Substitutions in a minibinder against a Streptomyces antibiotic biosynthesis monooxygenase

The target monooxygenase has the sequence: MIIVHGTTHVAPESRDAFLEEAKGTIALSLAEAGCMAYTCSEDITRPGTFHWIEEWADLETFNAHADAAHHLDFIRALADSTRIIRSAPPSGTYFDAEPLDAQRRAAMGFSISSAPGHIPS

The 67-residue starting binder is: MRLKVDKARRRVTLENDPNPDFSFEYEIEYDSDDEIPDLIRYLLQLAFGKDPDSVEEIHDEVMAALS

Modelled complex:
Amino acid sequence: MIIVHGTTHVAPESRDAFLEEAKGTIALSLAEAGCMAYTCSEDITRPGTFHWIEEWADLETFNAHADAAHHLDFIRALADSTRIIRSAPPSGTYFDAEPLDAQRRAAMGFSISSAPGHIPS
Amino acid sequence: MRLKVDKARRRVTLENDPNPDFSFEYEIEYDSDDEIPDLIRYLLQLAFGKDPDSVEEIHDEVMAALS
Repeated sequence: MIIVHGTTHVAPESRDAFLEEAKGTIALSLAEAGCMAYTCSEDITRPGTFHWIEEWADLETFNAHADAAHHLDFIRALADSTRIIRSAPPSGTYFDAEPLDAQRRAAMGFSISSAPGHIPS
Repeated sequence: MRLKVDKARRRVTLENDPNPDFSFEYEIEYDSDDEIPDLIRYLLQLAFGKDPDSVEEIHDEVMAALS
């Protein structure tokens, strides 16, 4: 079981374009094999904040969704129509890592979760 | 941008840096640690989806860091 919880924050001028694209991809995602839940809800106390809940039966069905044309089109449409984040890797804002060897990981009491984007890199 | 892998809780998390037009935070709960590479790729596609070369370059760097 793969469970996704996402939160997206969309500027007011981009909200209607975001909703139009989201509705399309939600309907198609719900029809995919292994999709058990796929919802997007606006937070009534924080307009422009959207909560996503997805449930996928297994990694195979989740990967098929990740590669689905409608999902990739949704990602592309967000980049083109709302002028949200233009990522070529943002200078100094993407995962800036030196590879962590096993000794360094053990000394840190490791999971990479302790600040992977902020690990001294 | 912040990527986190928490194996004890079986979670992978990605958030972009805040900007005025769009930001996100995503958390994926999984069953087995061998699923992590695909989940990281998905999250990177979400962040860099119109630049697939950057997705694969960053994915390679993250996998090397986790090894």

The site combines a β-strand with a helical face. The binder's third strand pairs with target I3, H5, T7 and H9 through backbone hydrogen bonds, while its first helix lies against target L59, F62, N63, A66, H71 and I75. All structures and binding changes here come from computational prediction, and none is measured. Each round modifies the best design so far, called the reference, and is compared with it.

Round 1, R2→Q + D31→Y, is predicted to weaken binding sharply. Binder R2 has no lasting target contact, whereas loop residue D31 rests on target M1 and hydrogen-bonds to its backbone. Tyrosine may be too bulky to keep that bond, but the variant has no reliable bound structure and neither substitution is isolated.

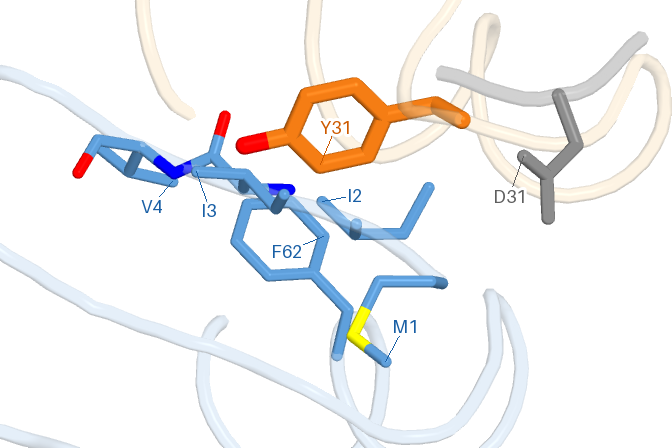
D31→Y overlaid on the reference pose near target M1, I2 and I3, with the old side chain gray, the new one orange and target residues blue. Here and below, any dashes link polar atoms that lie close in one sampled model; the text goes by what most predictions agree on, which may be fewer bonds.

In round 2, F24→M is predicted to strengthen binding, and the variant becomes the reference. Both side chains only graze target T7 and T8 from the binder's third strand. The binder shifts, however, and its E25 gains a hydrogen bond to target H9. Flexible methionine may help indirectly by letting the strand settle differently.

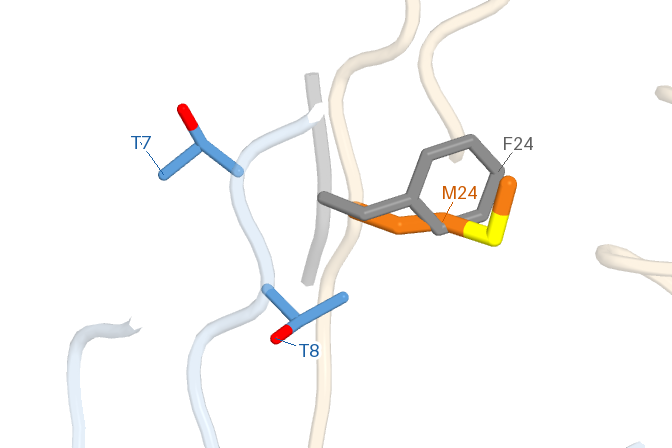
F24→M beside target T7 and T8.

Round 3 makes F22→T + Y30→F, with a large predicted weakening of binding. At the start of the third strand, binder F22 nestles among target T8, V10, L78, T82 and I84. Threonine merely brushes target L59 in an altered pose, and binder D21 loses its backbone bond to target A11. Loop position 30 makes only glancing contact before and after, so losing the ring at 22 is the likelier cause.

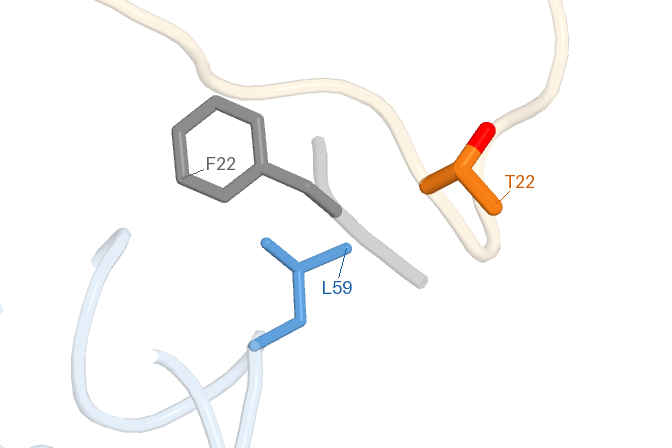
F22→T near target L59, with the old binder overlaid on the new pose.

The single substitution of round 4, E35→L, is predicted to destabilize the complex. In the binder's first helix, glutamate lies against target L59, and leucine reaches target I2 as well. The pose changes and binder D51 gains a salt bridge to target R76. These added contacts do not explain the decline.

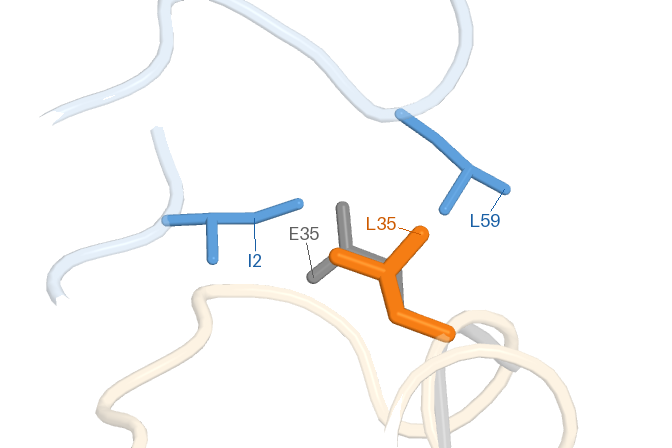
E35→L near target I2 and L59, with the old binder overlaid on the new pose.

With E35→I + Q45→W in round 5, binding is predicted to weaken greatly. No dependable pose remains to replace the contact of binder E35 with target L59 or the faint one of binder Q45 with target I75. A β-branched residue and a bulky ring may both sit poorly in this helix, though their effects cannot be separated.

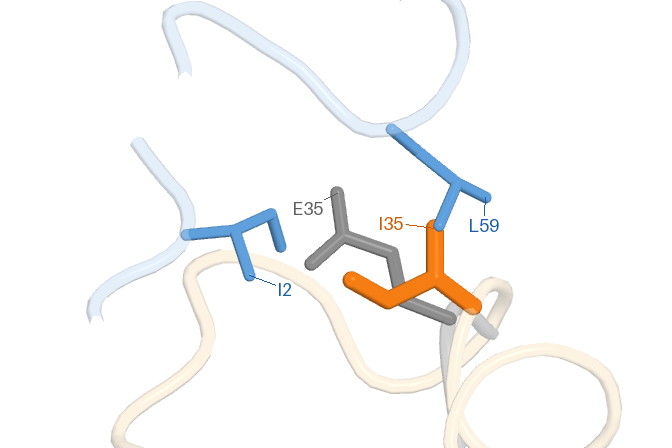
E35→I overlaid on the reference pose near target I2 and L59.

Round 6 introduces D51→Y, which is predicted to destabilize the complex severely. This binder loop residue hardly reaches target A88, yet the variant cannot be placed with confidence. So slight a contact explains little; aspartate may support the loop's shape or supply a useful charge.

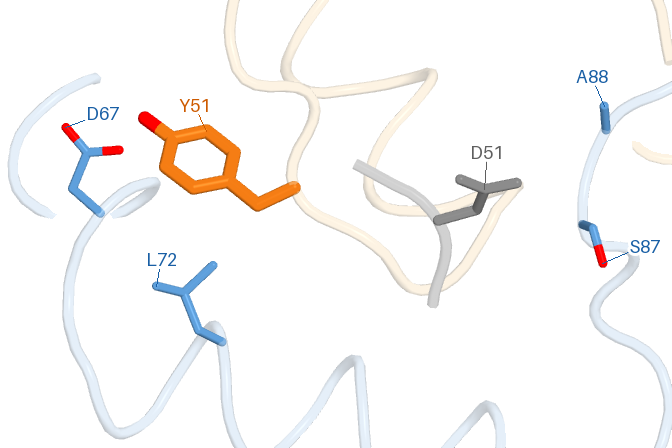
D51→Y overlaid on the reference pose near target D67, L72, S87 and A88.

For D6→E + I28→K, in round 7, the prediction is much weaker binding. Binder D6, in the first strand, has no persistent contact, while I28 in the third sits against target V4. The variant's pose is unresolved. Forcing a lysine charge against that nonpolar side chain is a plausible cause, although it is not tested alone.

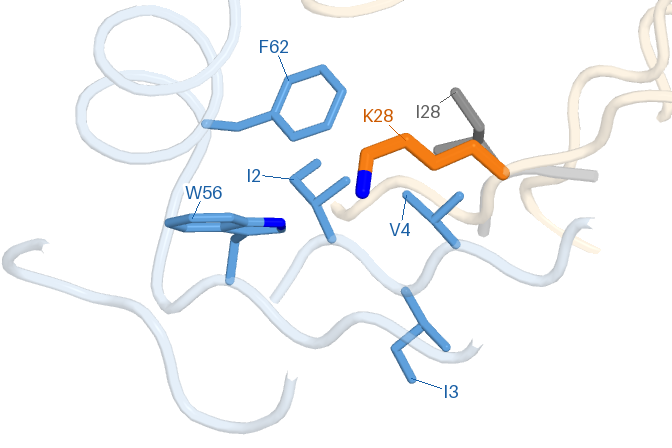
I28→K overlaid on the reference pose near target I2, V4 and F62.

In round 8, E29→D is predicted to weaken binding drastically. Binder E29 pairs its backbone with target I3 and leans on that side chain. Aspartate keeps the charge, but no credible pose is found. Its poor tendency to form β-strands may undermine the pairing.

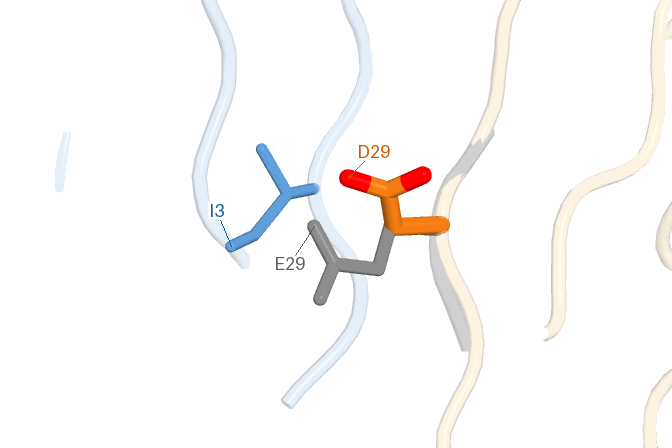
E29→D overlaid on the reference pose beside target I3.

Round 9 tests F22→L, and the complex is predicted to be strongly destabilized. Leucine keeps target I84 but loses T8, V10, L78 and T82. The binder moves, and new backbone hydrogen bonds from its L46 and A47 to target R86 do not compensate. Hydrophobicity alone seems insufficient in a pocket that suits a broad, flat ring.

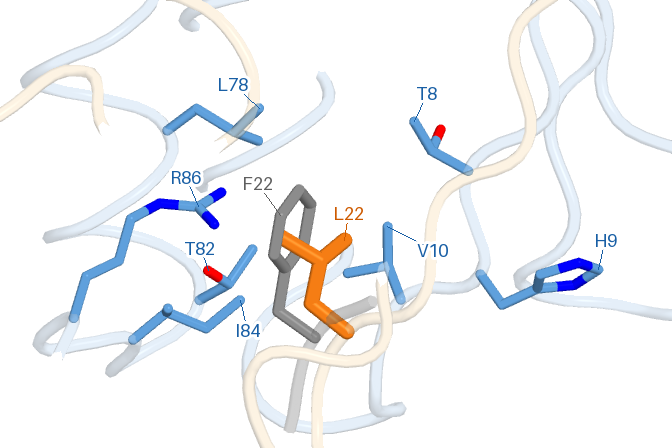
F22→L among target T8, V10, L78, T82 and I84.

F22→M + L46→M, in round 10, is predicted to weaken binding substantially. Methionine at 22 gives up the pocket contacts and only skims target H9 and R83, while binder E25 loses its bond to H9 as the pose shifts. Helix position 46 still meets target I75, which suggests that the main loss is at 22.

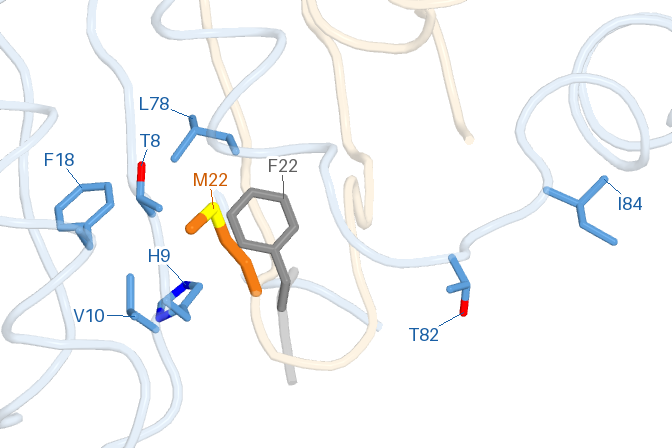
F22→M among target T8, H9, V10 and L78.

Round 11 combines Y26→F + E29→Y and is predicted to stabilize the complex, so both substitutions enter the reference. In the third strand, F26 keeps tyrosine's contacts with target V4, G6 and T8 and adds W52, perhaps because a ring without a hydroxyl better suits this largely nonpolar patch. Binder Y29 keeps the backbone bond to target I3 but not the side-chain packing. In the adjusted pose, binder L3 meets target F110, binder E27 meets target H5, and binder V5 regains a backbone bond to target S113. Neither substitution can be credited alone.

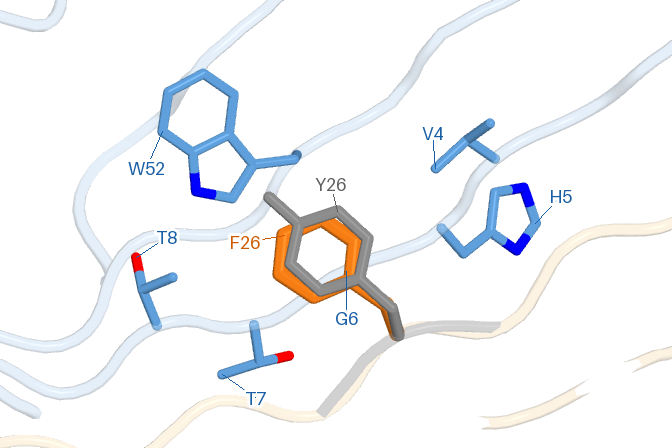
Y26→F near target V4, G6, T8 and W52, with the old binder overlaid on the new pose.

In round 12, F22→Y + E61→R is predicted to weaken binding. Tyrosine trades target T8, V10 and L78 for I85, possibly because the pocket accommodates its hydroxyl poorly. In the second helix, binder E61 forms a salt bridge with target R105; arginine reverses the charge and lies against target M108 instead. The shifted binder gains a salt bridge from K50 to target D80, but loses one that its D51 now makes with target R76. Either substitution could be responsible.

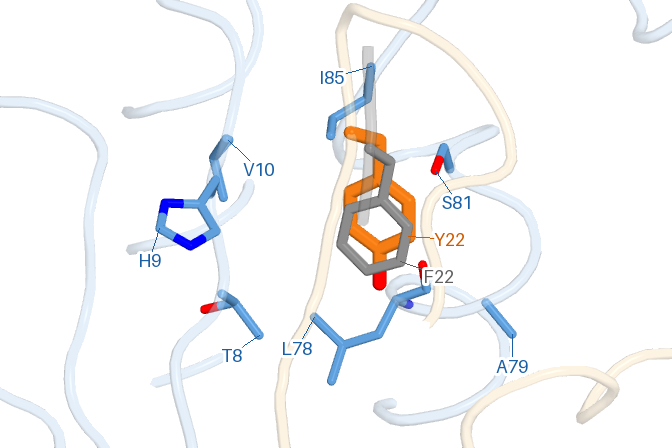
F22→Y near target T8, V10, L78 and I85.

A large destabilization of the complex is predicted for Y42→P in round 13. Binder Y42 lies across target F62, A66 and H71 and hydrogen-bonds to H71. Proline removes the ring and probably disrupts the first helix, and no trustworthy pose results.

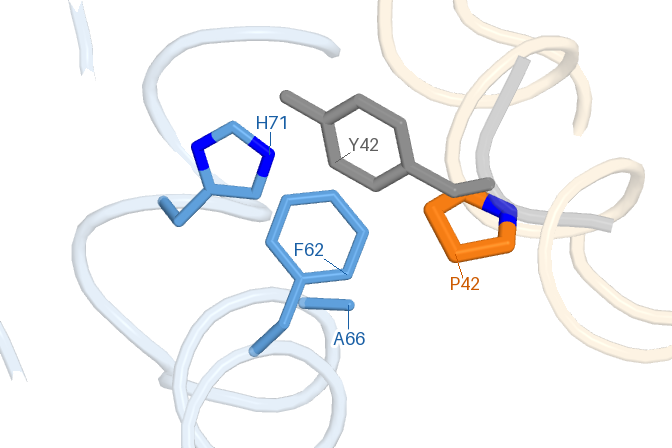
Y42→P overlaid on the reference pose near target F62, A66 and H71.

Round 14, L46→Y, is predicted to weaken binding considerably. Leucine contacts target I75, whereas tyrosine also reaches L78 and H71, hydrogen-bonding to the latter. Yet the binder is displaced, losing the packing of its D21 on target A11 and the salt bridge from its D51 to target R76. The larger ring appears to gain local contacts at the expense of the overall fit.

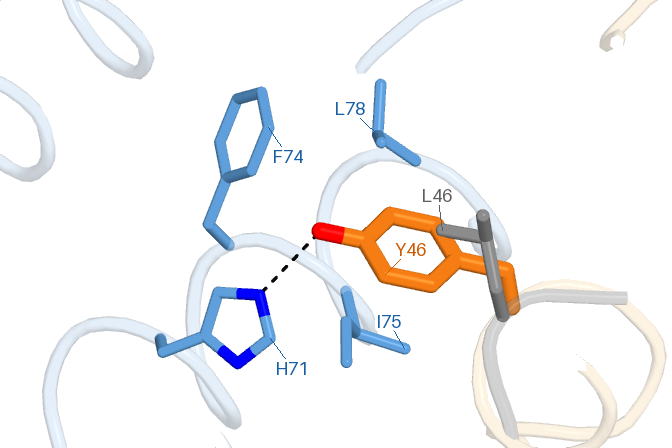
L46→Y near target H71, I75 and L78, with the old binder overlaid on the new pose.

In round 15, I40→V + S54→E is predicted to strengthen binding, and the pair is carried forward. These positions, in the binder's first and second helices, have no consistent target contact before or after, and binder L3 even loses its packing on target F110. The contacts leave the gain unexplained, though an effect on the binder's own fold is possible.

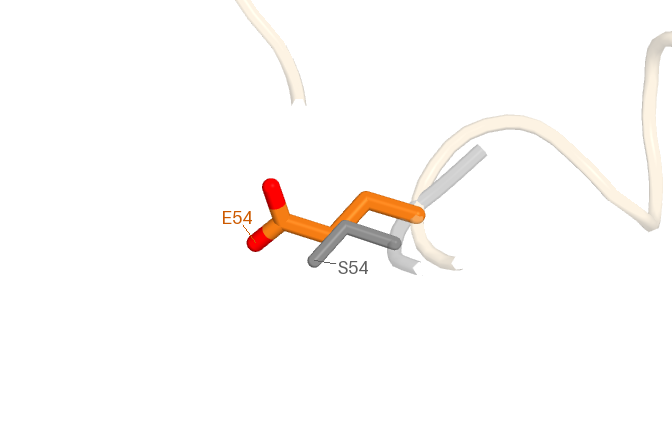
S54→E, with no target residue close enough to be drawn.

E27→T + Y42→F, in round 16, is predicted to leave binding essentially unchanged, and the reference stands. Binder T27 keeps the backbone bond to target H5 but loses the side-chain contact, while binder Y29 gains packing on target I3. Binder F42 still covers target F62, A66 and H71, suggesting that the ring matters more than the hydroxyl.

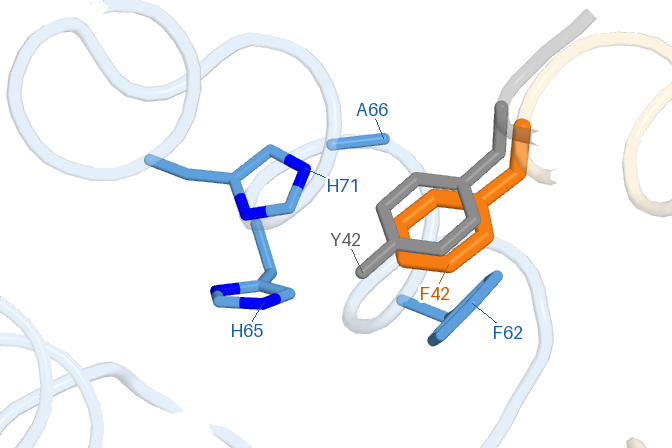
Y42→F near target F62, A66 and H71.

Round 17 pairs Y29→M + F48→V and is predicted to destabilize the complex markedly. Binder M29 keeps the backbone bond to target I3 and adds packing there. In the first helix, however, valine loses the contact F48 makes with target Y94. The pose shifts, and binder L3 and V5 lose their backbone bonds to target S111, S113 and A115. This points toward position 48, without isolating it.

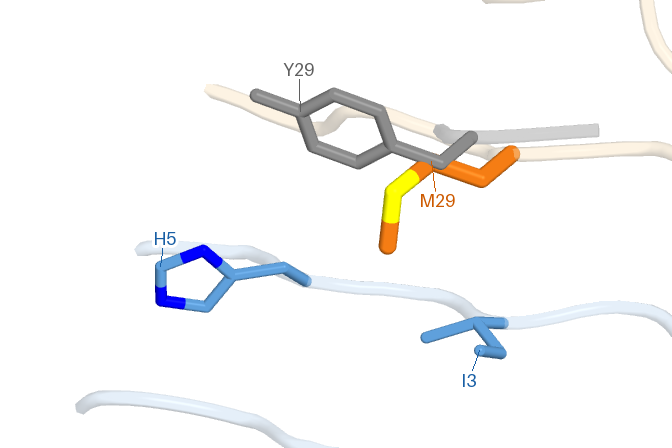
Y29→M beside target I3 and H5.

The best design is therefore that of round 15, carrying F24→M + Y26→F + E29→Y + I40→V + S54→E. It is predicted to bind far more strongly than the starting binder, with a confidently modelled interface. Its sequence is: MRLKVDKARRRVTLENDPNPDFSMEFEIYYDSDDEIPDLVRYLLQLAFGKDPDEVEEIHDEVMAALS

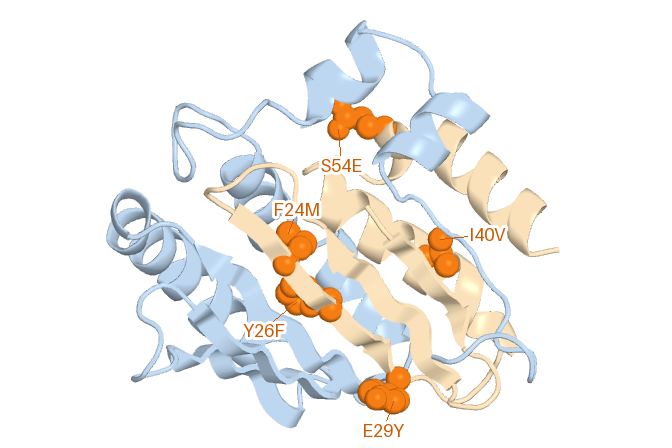
The final complex, with the target pale blue, the binder pale orange and side chains that differ from the start as orange spheres.

For this target, the predictions favor a binder that pairs its third strand with target I3 through H9 and its first strand with target S111 through A115. On the third strand, they favor phenylalanine at 22 for the pocket around target T8, V10 and L78, methionine at 24, and nonpolar F26 and I28 against target V4. Position 29 seems to need a good strand former, such as the tyrosine that arrives with F26.

The first helix does best with E35 beside target L59, tyrosine or phenylalanine at 42 over target F62, A66 and H71, leucine at 46 against target I75, and probably F48 against target Y94. Binder D31 at target M1 is worth keeping, as are D51 and E61 opposite target R76 and R105. V40 and E54 are favored as a pair despite lacking steady contacts. The predictions discourage replacing F22, placing aspartate at 29 or proline at 42, and adding tyrosine at 46 or 51. Extra contacts at one position are no assurance of stronger predicted binding when the rest of the binder moves with them.